Mutations in a nanobody directed at a DUF2508 family protein

Target, a DUF2508 family protein from Bacillota (possibly a single domain): MQSTPEVLPPNPVQTVREAYRDWRQAQCYFKEVTDPTLVDFAIFWERAARLRYQYLLRCLKQEGYALSRSELIRLAVH

Starting nanobody, numbered sequentially rather than by an antibody scheme: QVQLVESGGGLVQTGDSLRLSCAASGRTSRIKAYGWFRQAPGKERELVAAIPTSSDPPYYADFAKGRFTISRDNAKNMLYLRMSSLKPEDTAVYYCAAPTGPYGKSLHTGGVYWGQGTQVTVSS

Backbone model:
Amino acid sequence: MQSTPEVLPPNPVQTVREAYRDWRQAQCYFKEVTDPTLVDFAIFWERAARLRYQYLLRCLKQEGYALSRSELIRLAVH
Amino acid sequence: QVQLVESGGGLVQTGDSLRLSCAASGRTSRIKAYGWFRQAPGKERELVAAIPTSSDPPYYADFAKGRFTISRDNAKNMLYLRMSSLKPEDTAVYYCAAPTGPYGKSLHTGGVYWGQGTQVTVSS
């Protein structure tokens, strides 16, 4: 069972933003890789970054349902 | 740029253990994953294990599961591969790798930074 922190990280929105950026970086890498021996590495990286982002975003929503919709949309598109 | 330098290879006997190290230097702050690859004579380079720079779990190729462990030391910018129960078919040059990523999003390079490689030879 994943427990939520009793105290949020000092900057939880920034943490999610960074995780989203990392996932986008991994997606871009996967789209651009041409060497077939790198495909499994690219898939691994994208999956790890995606799961981390999804986990952190879920934690943020559970603690802060009052976050504005524009903040959530900006996280998803930035 | 990123430079990767492997060490720790050598000649060992079947059944031995060996730990490979990779020192990363340069603009490493944007690297989000590292890998170990190997290339045996006459074969294509293949992924052995990969690890993200986050706390998420590593990946292992099927031949490596249960025998090899990838790890990192963030403070030292070091990547490790501990290999145990070594077999002659593990004989290869082992390479440390980091993706060029969005920072090195030179879409034109197709890639990865490679180290020079370290030879591992496992005798019968």
């Amino acid at each position: 069972m994943q427990s939520t922190p009793e105290v949020l990280p000092p900057n939880p929105v920034q943490t999610v933003r960074e995780a989203y950026r990392d996932w986008r970086q991994a997606q871009c890498y996967f789209k651009e890789v041409t060497d077939p021996t790198l495909v499994d590495f690219a898939i691994f990286w994208e999956r790890a970054a995606r799961l981390r982002y999804q986990y952190l975003l879920r934690c943020l929503k559970q603690e802060g349902y009052a976050l504005s919709r524009s903040e959530l949309i900006r996280l998803a598109v930035h | 740029q990123v430079q990767l330098v492997e060490s720790g290879g050598g000649l060992v006997q079947t059944g031995d253990s060996l730990r490979l190290s990779c020192a990363a230097s340069g603009r490493t702050s944007r690297i989000k994953a590292y890998g170990w690859f190997r290339q045996a004579p006459g074969k294509e380079r293949e992924l052995v294990a990969a690890i993200p720079t986050s706390s998420d779990p590593p990946y292992y190729a099927d031949f490596a599961k249960g025998r090899f462990t990838i790890s990192r030391d963030n403070a030292k910018n070091m990547l490790y591969l501990r290999m145990s129960s070594l077999k002659p078919e593990d004989t290869a040059v082992y390479y440390c790798a980091a993706p060029t990523g969005p920072y090195g999003k030179s879409l034109h390079t197709g890639g990865v930074y490679w180290g020079q490689g370290t030879q591992v030879t496992v005798s019968s």

All structures and binding effects described here are computed predictions, and none has been measured.

1. A33P/S54A/P58T is computed to be strongly favorable and becomes the baseline. In CDR1, Pro33 lies against target Phe41 and Trp45 as alanine did, offering them a larger, rigid nonpolar surface. In CDR2, Ala54 settles against target Arg52, which serine only grazed, while Thr58, like proline, just brushes target Phe44. Nanobody Lys32 loses its salt bridge to target Asp22, and nanobody Pro102 leaves target Gln25. Better nonpolar packing may outweigh these losses, but no single mutation can be credited.

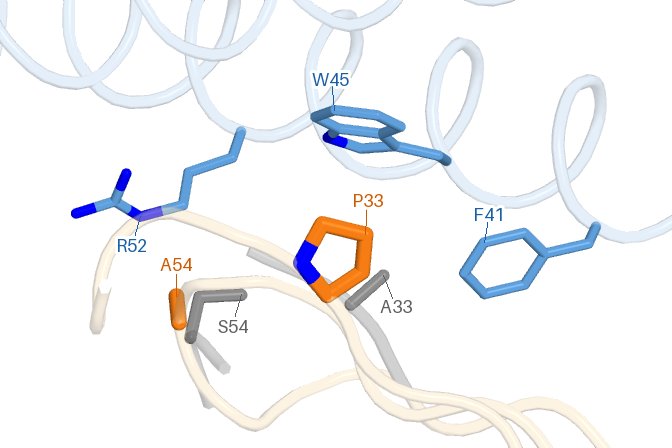
A33P and S54A with target Phe41, Trp45 and Arg52, with old side chains in gray, new ones in orange and target residues in blue. Throughout, dashed lines are the polar contacts of just the one model drawn; the text goes by what most predictions agree on, which may be fewer bonds.

2. G101T/G110Q is computed to be strongly unfavorable. In the baseline CDR3, Gly101 has no stable contact, whereas Gly110 skims target Tyr29, Glu32, Val33, Thr34 and Leu38. The mutant cannot be placed on the target with confidence. Added side chains could crowd the interface or restrict the loop's backbone.

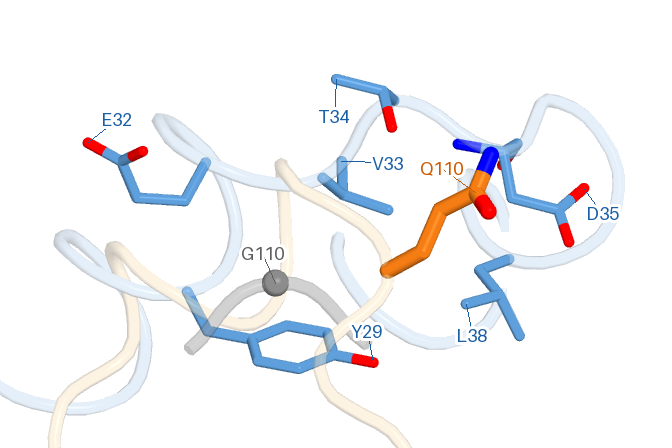
G110Q laid onto the baseline pose, with target Tyr29, Glu32, Val33, Thr34, Asp35 and Leu38.

3. For P33G/P52K/P57D, the computed effect is highly unfavorable. Baseline Pro33 rests on target Phe41 and Trp45, while in CDR2 Pro52 meets target Phe44 and Ala48, and Pro57 grazes Phe44. No reliable complex is predicted for the mutant. Removing these prolines may loosen both loops, and it introduces charges beside a nonpolar surface, though the contributions cannot be separated.

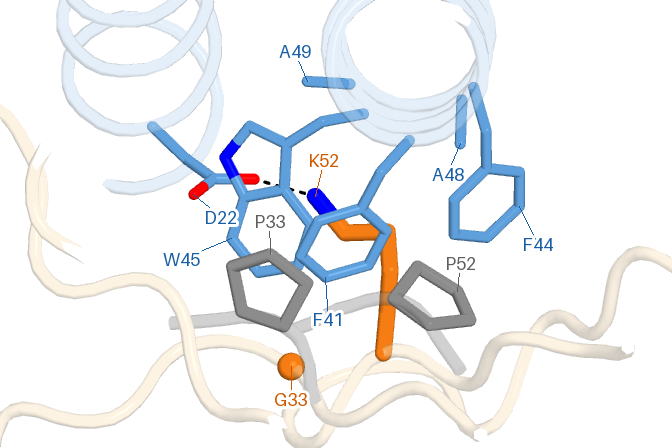
P52K and P33G with target Asp22, Phe41, Phe44, Trp45, Ala48 and Ala49.

4. P57I/H108E is computed to be very unfavorable. The mutant has no well-defined binding mode, although baseline Pro57 only brushes target Phe44 and His108, in CDR3, makes no lasting contact. These sparse contacts do not explain the result.

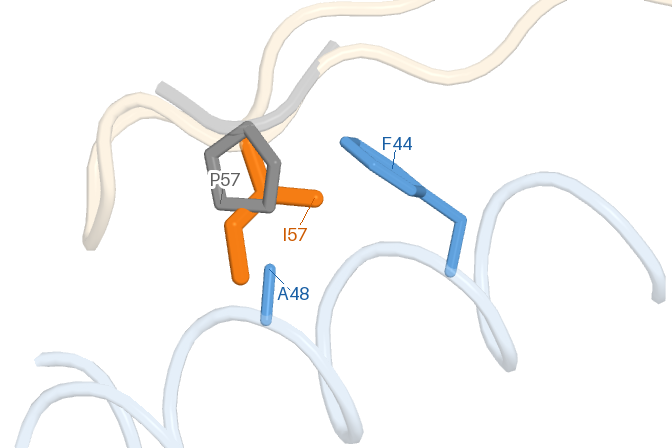
P57I laid onto the baseline pose, with target Phe44 and Ala48.

5. The triple mutant P52K/G111D/V112I is computed to be strongly unfavorable. In the baseline, Pro52 sits against target Phe44 and Ala48, the backbone of CDR3 Gly111 hydrogen-bonds to target Tyr29, and Val112 touches target Leu38. The mutant's placement is uncertain. As in mutant 3, a long, charged lysine may fit poorly at nanobody position 52, but an aspartate replacing Gly111 could equally disturb CDR3.

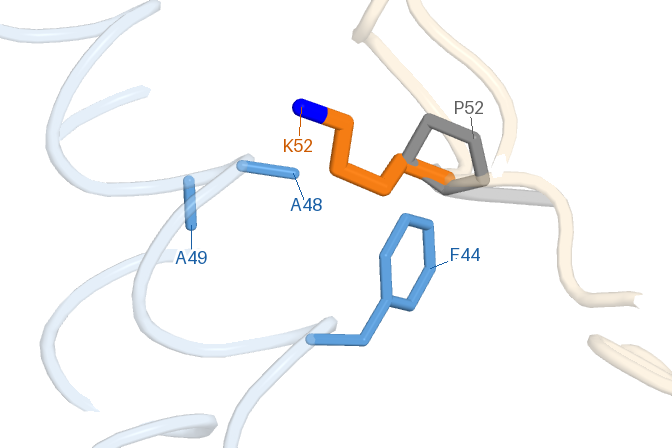
P52K laid onto the baseline pose, with target Phe44, Ala48 and Ala49.

6. On its own, G110Q is computed to be highly unfavorable. The light contacts of nanobody Gly110 with target Tyr29, Glu32, Val33, Thr34 and Leu38 give way to a complex with no dependable orientation. This mutation is thus sufficient to account for mutant 2. Glycine probably lets CDR3 approach closely where glutamine has no room, or permits a backbone shape that glutamine resists.

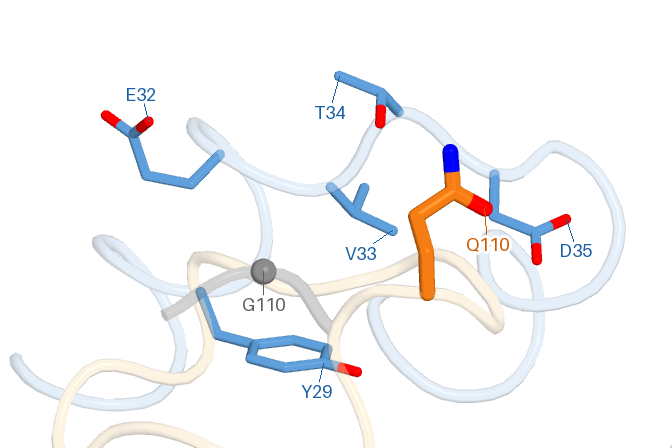
G110Q laid onto the baseline pose, with target Tyr29, Glu32, Val33, Thr34 and Asp35.

7. P33S/Y59L/P99W is computed to be strongly unfavorable. All three original residues meet aromatic rings of the target: Pro33 contacts Phe41 and Trp45, Tyr59 in CDR2 contacts Phe44, and Pro99 in CDR3 contacts Tyr29, Phe41 and Trp45. No credible arrangement is found for the mutant. Tryptophan may be too bulky for the space among these rings and serine too polar, but neither is tested alone.

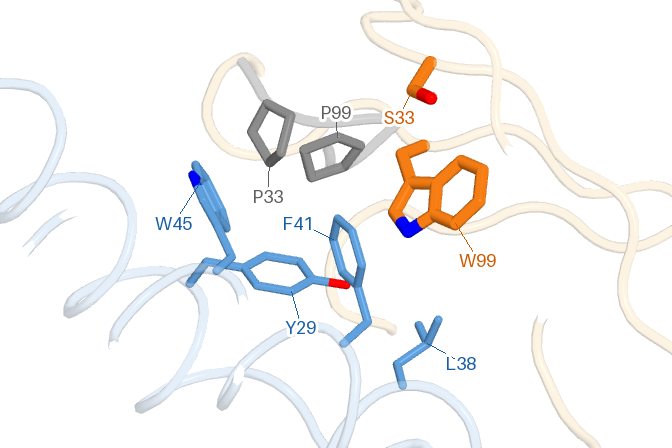
P99W and P33S with target Tyr29, Leu38, Phe41 and Trp45.

8. The single mutation Y34G is computed to be very unfavorable. Tyr34, in CDR1, makes only glancing contact with target Phe41, yet with glycine there the nanobody has no reliable position on the target. Direct contact explains little of this. The tyrosine may instead support the loop's structure and so hold neighboring Pro33 in place.

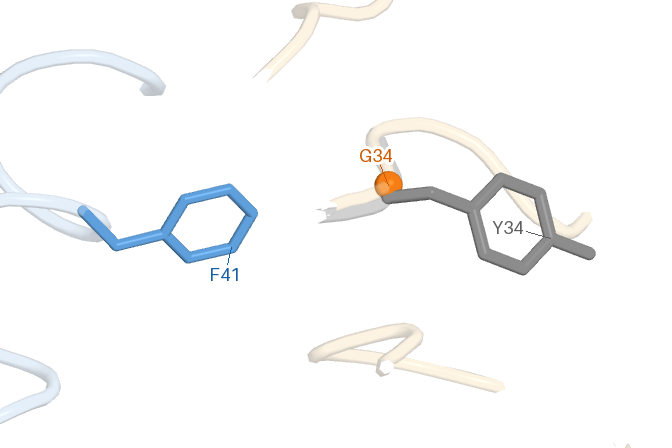
Y34G with target Phe41.

9. With G35Y/G111A, the computed change is strongly unfavorable. Baseline Gly35, in CDR1, lies at the edge of target Phe41, and the Gly111 backbone bonds to target Tyr29. The mutant's binding geometry is unresolved. A tyrosine could occupy space that target Phe41 needs, and alanine could alter the path of CDR3, so either mutation may be responsible.

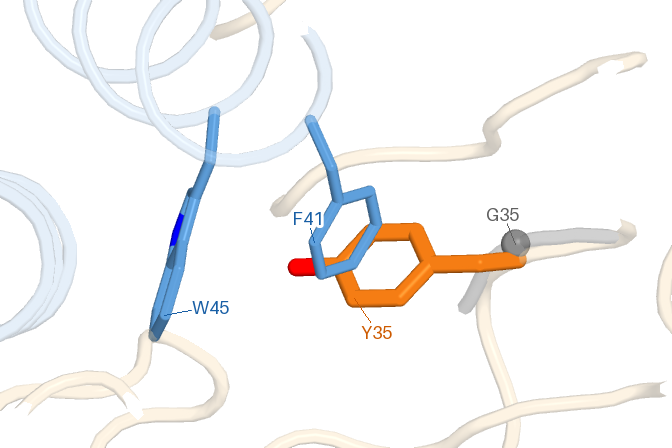
G35Y laid onto the baseline pose, with target Phe41 and Trp45.

10. Y34I/T100I/G110Q is computed to be highly unfavorable. In the baseline, Tyr34 grazes target Phe41, CDR3 Thr100 grazes target Tyr29, and Gly110 skims target Tyr29, Leu38 and the stretch from Glu32 to Thr34. The mutant cannot be docked convincingly. Because G110Q has this effect alone, little can be learned about the two isoleucines.

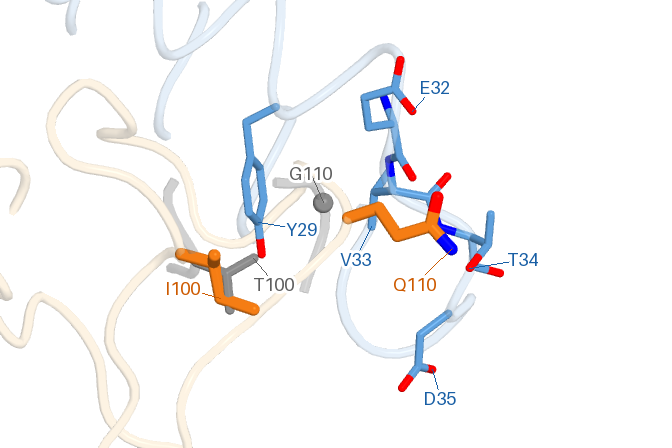
G110Q and T100I laid onto the baseline pose, with target Tyr29, Glu32, Val33, Thr34 and Asp35.

11. P99I is computed to be favorable and is carried into the baseline. Nanobody Ile99 contacts the same target residues as proline, Tyr29, Phe41 and Trp45, and its branched hydrocarbon side chain probably fills the space among their rings better. Elsewhere, nanobody Lys32 regains its salt bridge with target Asp22, Pro102 returns to target Gln25, and Ser55 comes to rest on target Arg52. The backbone hydrogen bond from nanobody Gly111 to target Tyr29 is lost. Part of the benefit may therefore come from a resettling of the loops.

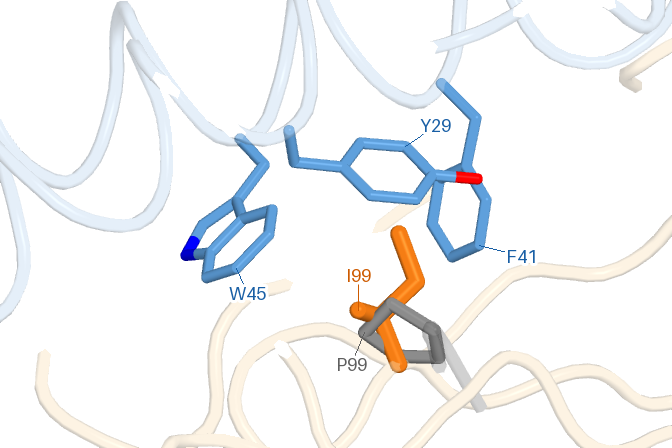
P99I with target Tyr29, Phe41 and Trp45.

12. The pair P52D/P57I is computed to be favorable, and both mutations join the baseline. Nanobody Asp52 keeps the proline's contacts with target Phe44 and Ala48. Nanobody Pro57, which by now lies against target Ala48, gives way to an isoleucine that also reaches target Leu51. This wider hydrophobic contact is a plausible source of the gain, although the pair does not isolate it. P57I also occurs in mutant 4, so that loss presumably reflects H108E or the earlier sequence background.

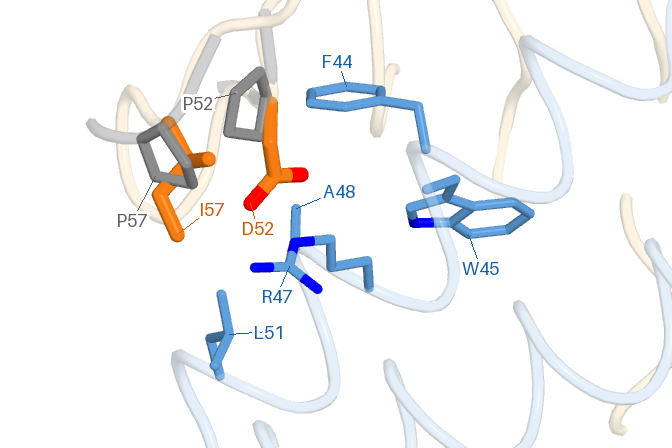
P52D and P57I with target Phe44, Trp45, Arg47, Ala48 and Leu51.

13. I99V/Y103F/V112I is computed to be roughly neutral, and the baseline is kept. Nanobody Val99 retains the contacts with target Tyr29, Phe41 and Trp45. Nanobody position 112 stays on target Leu38, but isoleucine meets target Phe41 where valine met Tyr29. Position 103 of CDR3 has no stable contact with either side chain. These conservative exchanges appear to preserve the hydrophobic packing, though small opposing effects could cancel.

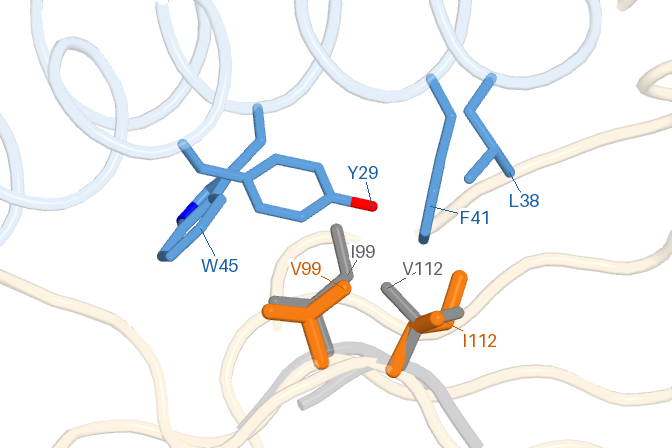
I99V and V112I with target Tyr29, Leu38, Phe41 and Trp45.

14. For Y59G/K105D/S106N, the computed effect is about neutral, and the mutations are not retained. Nanobody Gly59 only brushes target Phe44, against which tyrosine packed. In CDR3, Asp105 lacks the lysine's light touch on target Arg21, and the backbone hydrogen bonds to Arg21 from positions 104 and 106 disappear. Nanobody Leu107 also leaves target Arg24 and Cys28. The contacts do not explain why so much can be lost at no clear cost, but the result suggests that these interactions are secondary.

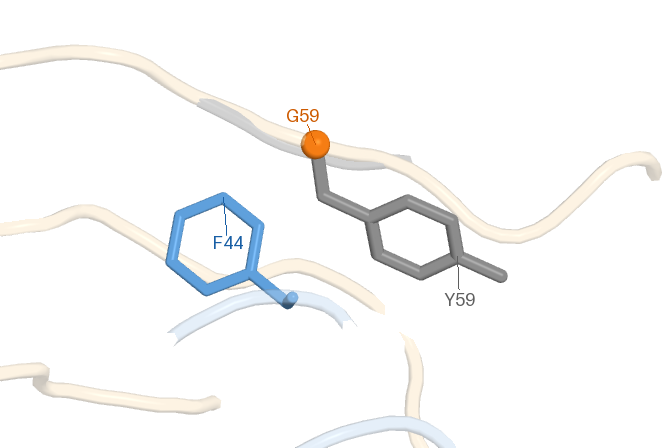
Y59G with target Phe44.

15. Y103R is computed to make essentially no difference and is not adopted. Neither tyrosine nor arginine at this CDR3 position engages the target steadily. Together with the phenylalanine in mutant 13, this suggests a site outside the interface that accepts aromatic or positively charged side chains.

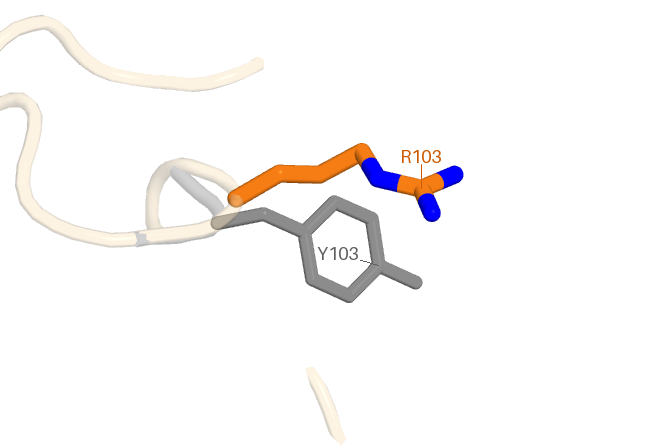
Y103R, with no target residue near enough to be drawn.

16. D52A is computed to be about neutral, so the aspartate stays. Nanobody Ala52 still touches target Phe44 but no longer reaches target Ala48. The carboxylate thus appears dispensable, which indirectly points to Ile57 as the more useful part of mutant 12. A compact side chain seems sufficient here.

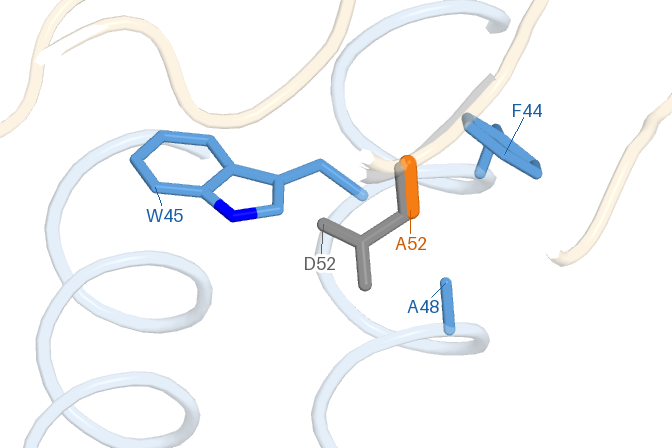
D52A with target Phe44, Trp45 and Ala48.

17. The computed effect of H108N is close to neutral, leaving the baseline unchanged. In this baseline, nanobody His108 hydrogen-bonds to target Glu32, whereas asparagine makes no persistent contact. Nanobody Ser106 also loses its backbone bond to target Arg21, and Leu107 parts from target Arg24. These contacts seem to add little. Repulsion from target Glu32 might explain why glutamate, unlike uncharged asparagine, accompanies a large loss (mutant 4), but that mutation is never tested alone.

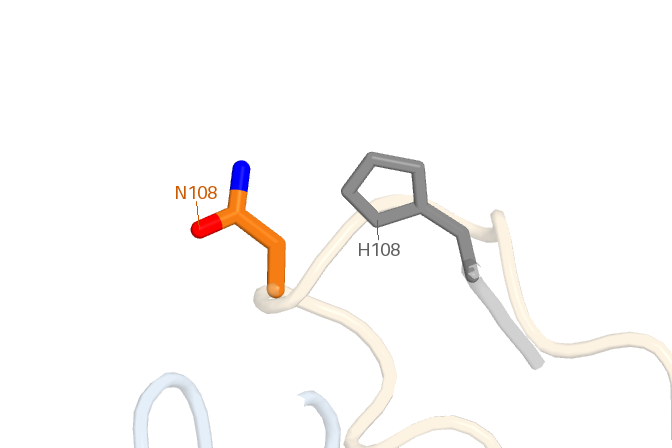
H108N, with the previous nanobody laid onto the new pose and no target residue near enough to be drawn.

The best design overall is mutant 12, which carries A33P/P52D/S54A/P57I/P58T/P99I. It is computed to be far more favorable than the starting nanobody, and its interface is predicted with confidence.

Final sequence: QVQLVESGGGLVQTGDSLRLSCAASGRTSRIKPYGWFRQAPGKERELVAAIDTASDITYYADFAKGRFTISRDNAKNMLYLRMSSLKPEDTAVYYCAAITGPYGKSLHTGGVYWGQGTQVTVSS

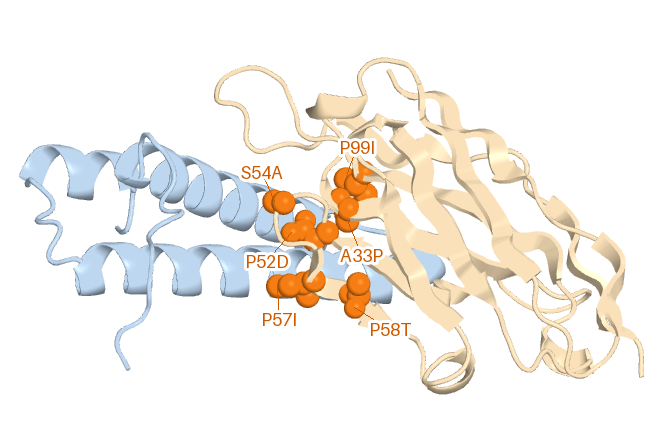
The whole final complex, with the target in pale blue, the nanobody in pale orange and side chains that differ from the start as orange spheres.

The predictions favor a binder that covers the nonpolar helical surface formed by target Tyr29, Leu38, Phe41, Phe44, Trp45, Ala48 and Leu51. At its center, they favor a branched aliphatic residue at nanobody position 99, where isoleucine improves on proline and valine appears acceptable, with Pro33 alongside. In CDR2 they favor a compact residue at 52, such as aspartate or alanine, Ile57 reaching target Ala48 and Leu51, and Ala54 beside target Arg52, although the last two are only tested in combinations. Valine or isoleucine at nanobody position 112 covers target Leu38. Framework Phe37, Leu47 and Trp114 and CDR2 Ala50 complete the packing but are never varied, nor is Lys32, which pairs with target Asp22. Nanobody Tyr59 and the CDR3 contacts with target Arg21, Arg24, Cys28 and Glu32 appear less important.

The predictions also favor keeping nanobody Gly110 and Tyr34 despite their light contacts, since G110Q and Y34G are each very costly alone. On weaker evidence from combined mutations, they argue against lysine at nanobody position 52, tryptophan at 99, glutamate at 108, glycine or serine at 33, and replacing Gly35 or Gly111.